# Changing a minibinder against a DUF433 protein, side chain by side chain

An arginine on a loop of the target, a bacterial DUF433 domain-containing protein, offers a binder a positive charge, a long side chain to lean on and a backbone for hydrogen bonding. A 71-residue helical minibinder was modelled against this loop and the helices around it.

Target sequence: MRIQIPATVDLAKYIETSMFGDRPHIRGRRVPVATIVHSACSQQWGVSELAYQFSLSEAEVLAALLYYEEHKGDIEAQEMVYQAELDRMNGLYGKD

Starting binder: YKKLKEWLAMHPSIQPSMQLDVANRIIREKDREKARIAIEVFSEIYEKETDIDIRVFARLAIMNLKRFLNQ

Predicted starting complex, target first:
Amino acid sequence: MRIQIPATVDLAKYIETSMFGDRPHIRGRRVPVATIVHSACSQQWGVSELAYQFSLSEAEVLAALLYYEEHKGDIEAQEMVYQAELDRMNGLYGKD
Amino acid sequence: YKKLKEWLAMHPSIQPSMQLDVANRIIREKDREKARIAIEVFSEIYEKETDIDIRVFARLAIMNLKRFLNQ
């Protein structure tokens, strides 16, 4: 008798965290998971449009969306730190 | 203008997605002059760069800025 285990998406095939200060991103690309998710919300883009706009496969987009749901709290915390750093840099260069 | 161009030029090779984040910040501030300057800078980046991520995010930044200016 074969026991069929529900498929666990191997997100490591699509997502890595070894670059950009642990911001999760598409493996082999510099497209953060958070950026994909936030664009989906702000633009109301579906999977196919996200894939087109970011030049990703639909599998990569789906992996990013799933990863975000599984790591939402950590990703949002990281995004707060990233936005604070961006604000700090903007203050340095935007103020003359 | 000059410091804005230097700031925008510093990040595409390290974190291409910062182009989009900067554009969205300009839109949030509702600064139309910065938006026009940013479009010029990101357009130059898009035309000169060959890296797919740098070009993708330059294009997206330009798209958001142009949409903002049409409002």
């Amino acid at each position: 008798m074969r026991i069929q285990i529900p498929a666990t998406v191997d997100l490591a095939k699509y997502i890595e965290t070894s670059m950009f200060g642990d911001r999760p991103h598409i493996r082999g690309r510099r497209v953060p998971v958070a950026t994909i998710v936030h664009s989906a919300c702000s633009q109301q883009w579906g999977v196919s449009e996200l894939a087109y706009q970011f030049s990703l496969s639909e599998a990569e987009v789906l992996a990013a969306l799933l990863y975000y749901e599984e790591h939402k709290g950590d990703i949002e915390a990281q995004e707060m730190v990233y936005q604070a750093e961006l604000d700090r840099m903007n203050g340095l260069y935007g103020k003359d | 203008y000059k410091k804005l161009k230097e700031w925008l030029a510093m990040h595409p090779s390290i974190q291409p997605s910062m182009q989009l984040d900067v554009a969205n910040r300009i839109i949030r501030e509702k600064d139309r002059e910065k938006a026009r300057i940013a479009i010029e800078v990101f357009s130059e980046i898009y035309e000169k760069e060959t890296d797919i991520d740098i070009r993708v995010f330059a294009r997206l930044a330009i798209m958001n800025l142009k949409r903002f200016l049409n409002q």

All structures and binding effects here, however believable, were computed and never measured.

The binder's fourth helix lay along target R29, R30, F54 and W45. Its second helix met target P32, Y82 and D87, and its first reached the target's tail, around Y93 to D96. Each variant was made from, and compared with, the best design so far, called the working design.

## Y to H at position 1

Y1, at the binder's tip, had no steady contact with the target. Following its change to H, the binder was predicted to bind much more tightly, and this variant became the working design. H1 only grazed target D96, while binder K3 lost its salt bridge to that residue. A small polar ring may suit the acidic tail, but the contacts hardly explain so large a gain.

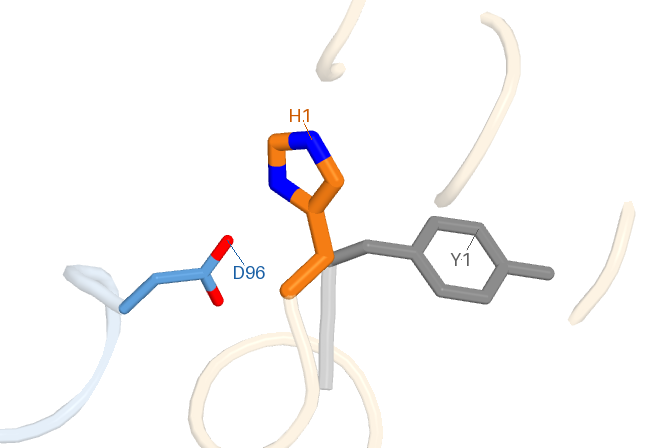
Y to H at position 1 beside target D96, with the old side chain gray, the new one orange and target residues blue. Each close-up shows one of several predicted models, with close polar atoms joined by dashes; the text follows the consensus of the predictions, so the two can differ.

## V to E at position 56

Binder V56, in the fourth helix, rested against target F54. With E there, the modelled interface was less stable. E56 merely brushed target Q53 and S55, probably because a carboxylate is a poor partner for an aromatic face. A new hydrogen bond from binder K3 to the backbone of target L92 did not compensate.

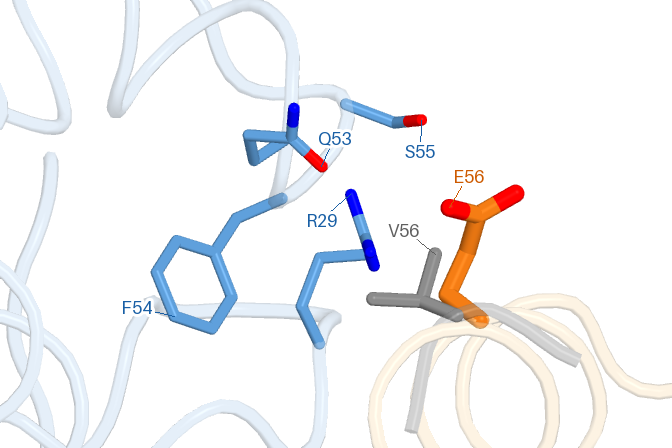
V to E at position 56, with target R29, Q53, F54 and S55.

## M to K at position 18

Binder M18, in the second helix, lay against target Y82. The K variant was predicted to bind far less tightly than the working design, and it could not be placed reliably on the target. Lysine is about as long as methionine, so the likely problem was its charge at a hydrophobic contact.

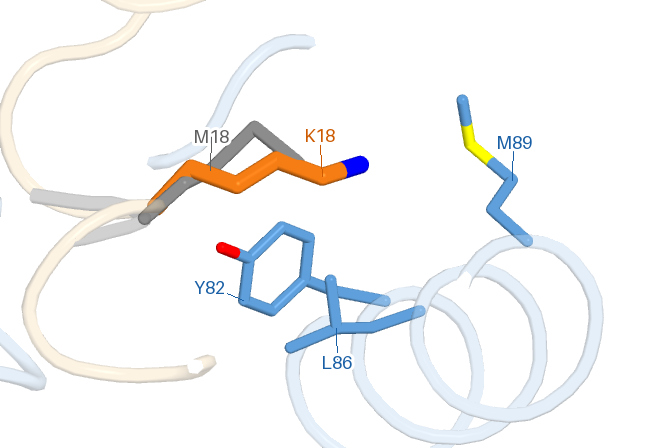
M to K at position 18, laid onto the earlier design's pose, with target Y82, L86 and M89.

## D to W at position 53 and L to F at position 60

Both positions lie in the fourth helix. Binder D53 nestled against target R29 and R30, forming a salt bridge with the former and a hydrogen bond to the latter's backbone. Binder L60 touched target Q53 and F54. After both changes, binding was expected to be far weaker. No trustworthy pose emerged, and the loss of charge could not be separated from the added bulk.

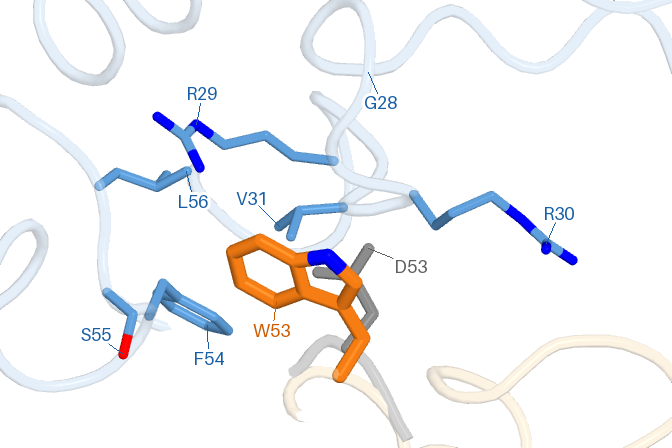
D to W at position 53, with target residues including R29, R30, V31 and F54.

## L to N at position 4 and L to F at position 60

Binder L4, in the first helix, skimmed target Y93, G94 and D96, while L60 sat against target Q53 and F54. The interface with N4 and F60 was computed to be less stable. N4 remained marginal, and F60 spread onto target S39, Q43 and W45, keeping F54. Elsewhere, binder W7 gained a hydrogen bond to target N90, but binder M18 left target Y82. The ring may have shifted the binder, though either change could be responsible.

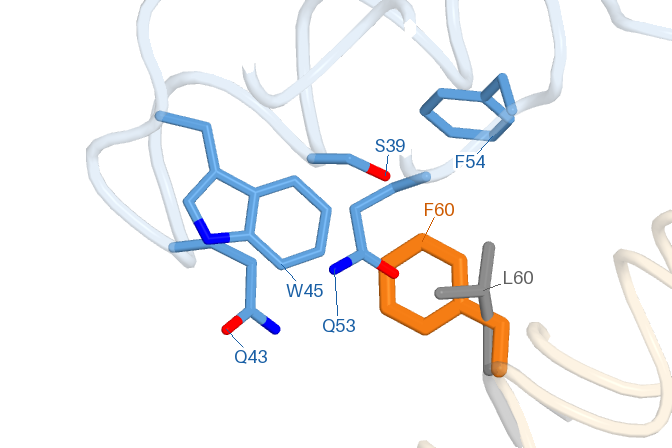
L to F at position 60, with target S39, Q43, W45, Q53 and F54.

## L to F at position 4 and K to R at position 34

Binder L4 made only glancing contact with the target's tail, as did K34, in the third helix, with target G94. The variant carrying F4 and R34 was predicted to bind more tightly and became the working design, with H1 retained.

F4 just reached target Y93, whereas R34 lay against target G94 and hydrogen-bonded to its backbone. Binder K3 and W7 also gained hydrogen bonds, to the target's L92 backbone and N90 respectively. Arginine's guanidinium suits an exposed backbone carbonyl, but neither change was tested alone.

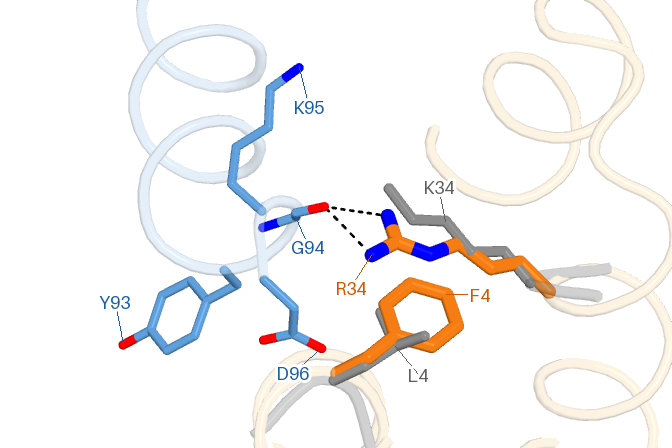
K to R at position 34 and L to F at position 4, with target Y93, G94, K95 and D96.

## R to K at position 67

Binder R67, late in the fourth helix, hydrogen-bonded to target Q43. Following the change to K, the binder was predicted to hold about as tightly as before, and the working design kept R. K67 made only faint contact with target Q43, suggesting that this peripheral bond contributed little.

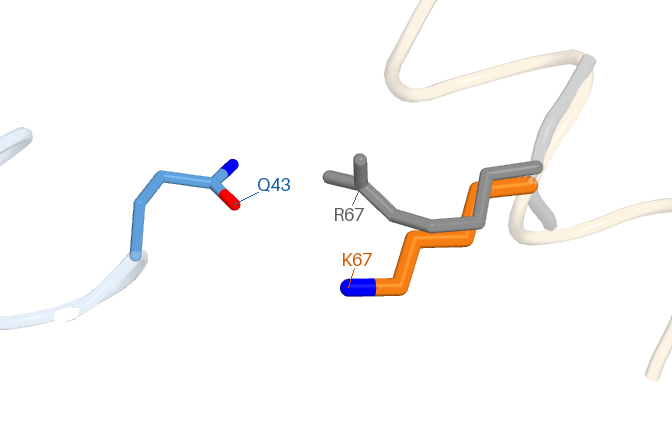
R to K at position 67, with target Q43.

## L to F at position 60

This time binder L60, which contacted target Q53 and F54, was changed alone. The modelled interface was less stable. F60 again reached target S39, Q43, W45 and F54, so touching more of the target was no advantage. The ring may have fitted awkwardly beside the polar serine and glutamine.

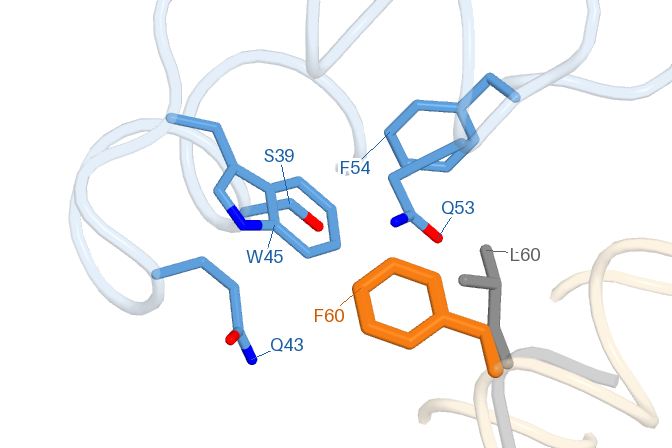
L to F at position 60, with target S39, Q43, W45, Q53 and F54.

## W to V at position 7 and D to W at position 53

Binder W7, in the first helix, covered target M89 and Y93 and hydrogen-bonded to N90. Binder D53 held the target's R29 and R30 loop. The double variant was predicted to bind far less tightly. V7 kept the same neighbours without the hydrogen bond, and W53 lay on target R29, R30, V31 and S55 with neither of aspartate's polar bonds. The second helix also lost some packing. Nonpolar contact apparently could not replace what the two changes removed.

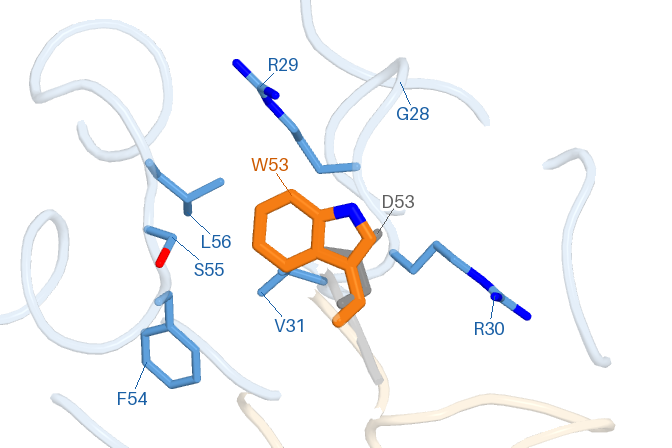
D to W at position 53, with target residues including R29, R30, V31 and S55.

## P to S at position 16 and R to H at position 25

In the second helix, binder P16 leaned on target R30, while R25 formed a salt bridge with target D87 and touched N90. After both changes, predicted binding was much weaker. S16 hydrogen-bonded to the backbone of target R30, and H25 to target D87, which found a new salt bridge in binder R28. Binder K3 and W7 lost their hydrogen bonds. Proline's rigidity or arginine's reach and charge may have mattered more than the new bonds.

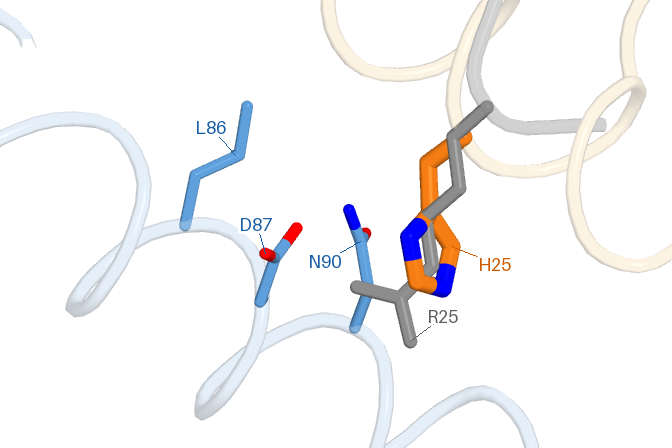
R to H at position 25, with target L86, D87 and N90.

## M to L at position 10 and S to Q at position 17

Binder M10, in the first helix, had no lasting target contact in the working design, and S17, in the second, sat against target P32. With L10 and Q17, the interface was expected to be less stable. L10 stayed clear of the target and Q17 still met P32, but binder K3 let go of target L92 and Y93. Glutamine may have crowded a small site, though the contacts leave the cause open.

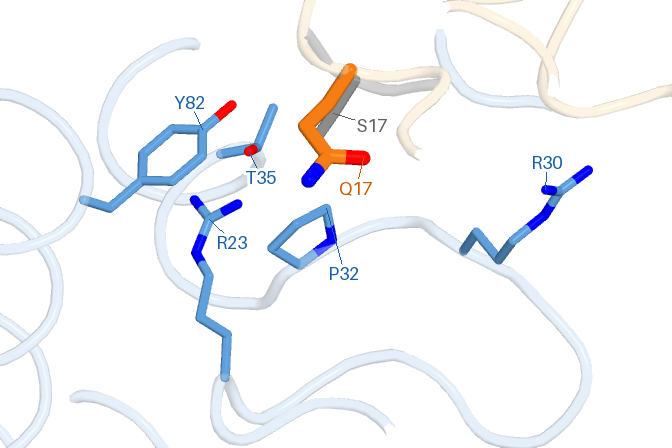
S to Q at position 17, with target residues including R30, P32 and T35.

## L to Y at position 60 and N to H at position 64

Binder L60 adjoined target Q53 and F54, and N64, a helical turn further on, hydrogen-bonded to target Q43. This variant was predicted to bind about as tightly as the working design and was not adopted. Y60 touched the same residues as F60 had and added a hydrogen bond to target S39, while H64 scarcely met target Q43. The hydroxyl may have offset the cost of a ring, although the second change clouds that comparison.

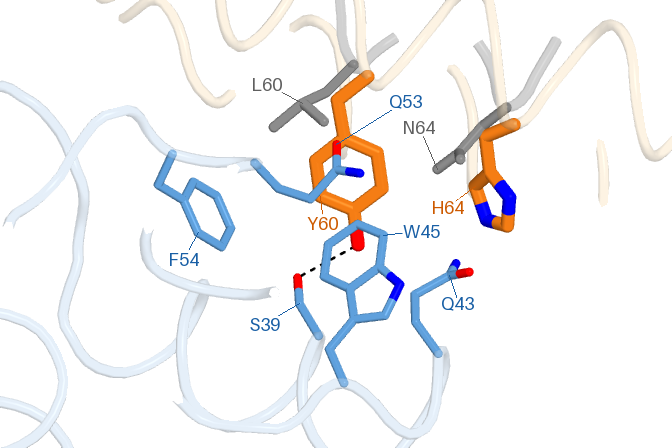
L to Y at position 60 and N to H at position 64, with target S39, Q43, W45, Q53 and F54.

## W to L at position 7 and D to W at position 53

Binder W7 engaged target M89, N90 and Y93, and D53 engaged target R29 and R30. Following these changes, the binder was predicted to bind far less tightly, and its placement was unreliable. Every variant containing W53 had fared very poorly, which casts suspicion on that residue, but it always came with another change.

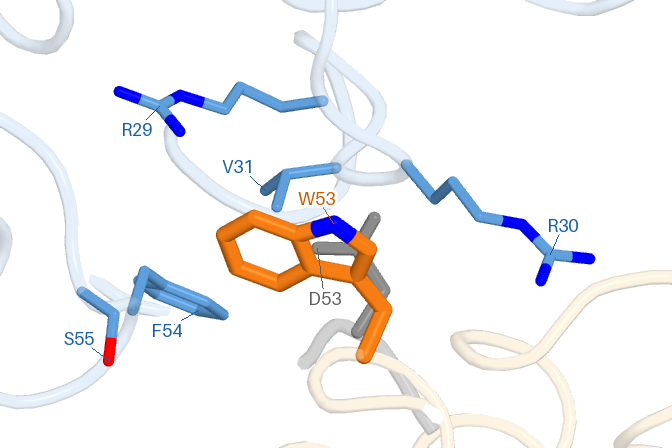
D to W at position 53, with target R29, R30, V31, F54 and S55.

## Q to E at position 15 and R to L at position 34

Binder Q15, in a loop, lightly touched target R30, and binder R34 bonded to the backbone of target G94. The interface with E15 and L34 was modelled as less stable. E15 formed a salt bridge with target R23, but L34 had no steady contact, and binder K3 and W7 lost their hydrogen bonds. A looser hold on the tail probably outweighed the new charge pair.

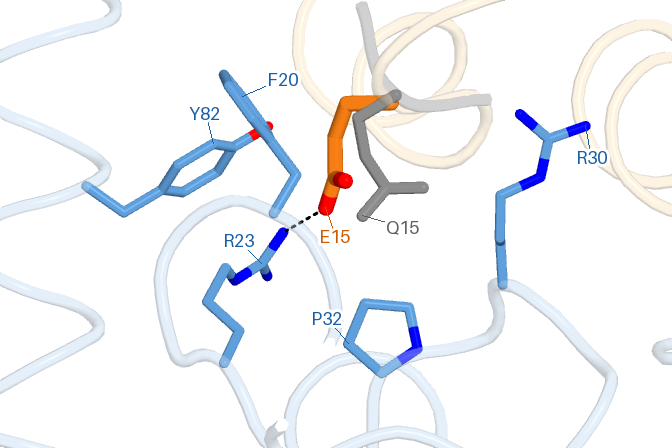
Q to E at position 15, with target F20, R23, R30, P32 and Y82.

## E to K at position 6 and H to L at position 11

Neither E6 nor H11, both in the binder's first helix, contacted the target consistently. The variant with K6 and L11 was predicted to bind more tightly and became the working design.

The new residues also stayed off the target. However, binder H1 gained a hydrogen bond to target D96, and binder W7 and M18 reached target G94 and M89 respectively, while binder R34 lost its packing against G94. The effect was presumably indirect, perhaps through a better-seated first helix, and cannot be assigned to either change.

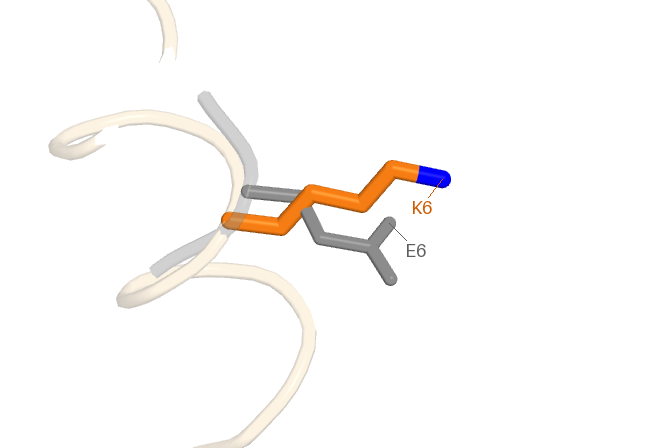
E to K at position 6, with no target residue near enough to be drawn.

## L to M at position 60

Binder L60 still lay against target Q53 and F54. Following the change to M, computed binding was about the same, so L stayed. M60 touched target W45 and F54, while binder H1 and F4 lost hydrogen bonds to target D96. A flexible hydrophobic chain seemed to fit where phenylalanine had not.

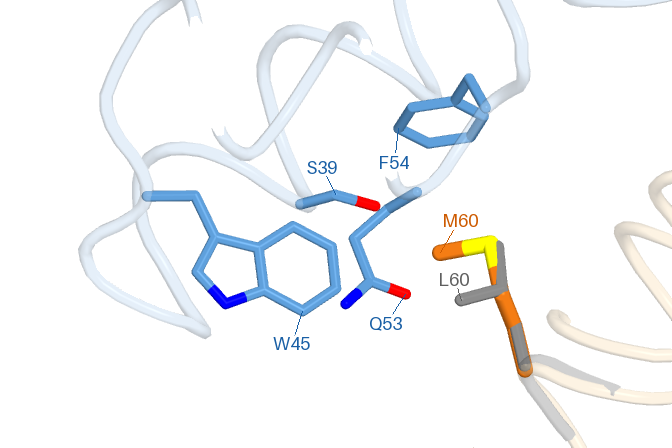
L to M at position 60, with target S39, W45, Q53 and F54.

## M to W at position 18 and F to Q at position 57

Binder M18 contacted target Y82 and M89, and F57, in the fourth helix, lay among target V31, T35 and F54. With W18 and Q57, the predicted interface was less stable. W18 touched target E85, L86 and M89, and both it and binder D21 left target Y82. Q57 traded the ring's packing for a hydrogen bond to the backbone of target R30. Either disturbance could explain the decline.

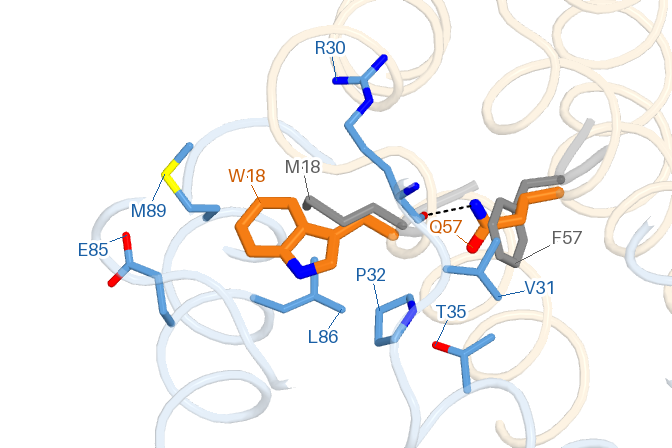
F to Q at position 57 and M to W at position 18, with target residues including R30, V31, T35, L86 and M89.

## D to S at position 53

Here binder D53, with its salt bridge to target R29 and hydrogen bond to the R30 backbone, was changed alone. The S variant was predicted to bind less tightly than the working design. S53 only skirted target R29, R30 and V31. Since serine adds no bulk, the missing carboxylate was the likely cause, consistent with the W53 variants.

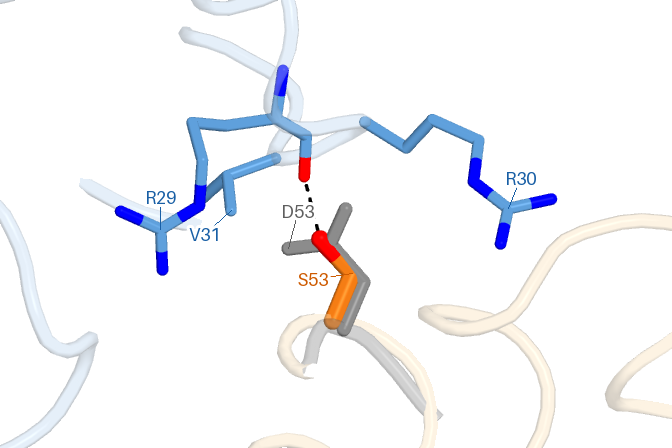
D to S at position 53, with target R29, R30 and V31.

## The resulting design

The best design overall carried H1, F4, K6, L11 and R34. It was predicted to bind far more tightly than the starting binder, with a confidently modelled interface.

Final binder: HKKFKKWLAMLPSIQPSMQLDVANRIIREKDRERARIAIEVFSEIYEKETDIDIRVFARLAIMNLKRFLNQ

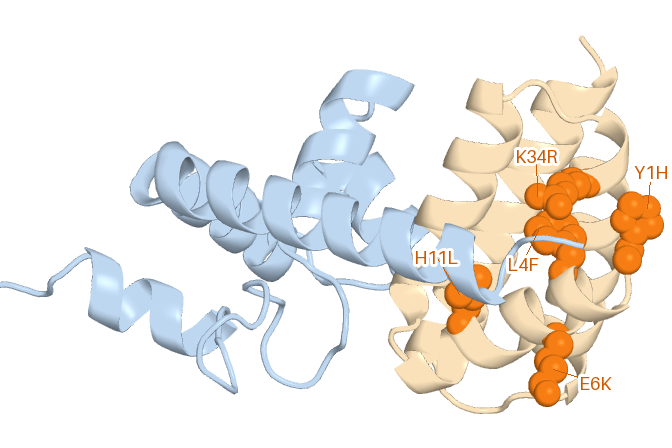
The final complex, with the target pale blue, the binder pale orange and side chains that differ from the start as orange spheres.

## What the target wants from a binder

The predictions favored keeping the central contacts: aspartate at binder position 53 for target R29 and R30, a hydrophobic residue such as valine at 56 against target F54, and methionine at 18 against target Y82. At binder position 60, they preferred leucine or methionine to phenylalanine, with tyrosine tolerated alongside H64. Binder W7, P16, R25 and F57 also looked worth keeping, though each was changed only as part of a pair.

The predicted gains came from the side of the binder near the target's tail: histidine at position 1, F4 with R34, and K6 with L11 away from direct contact. The binder's hydrogen bonds to target Q43 appeared dispensable.

The predictions argued against putting charge on the hydrophobic contacts at binder positions 18 and 56, removing the acid at 53, or assuming that a larger side chain or an extra hydrogen bond would help.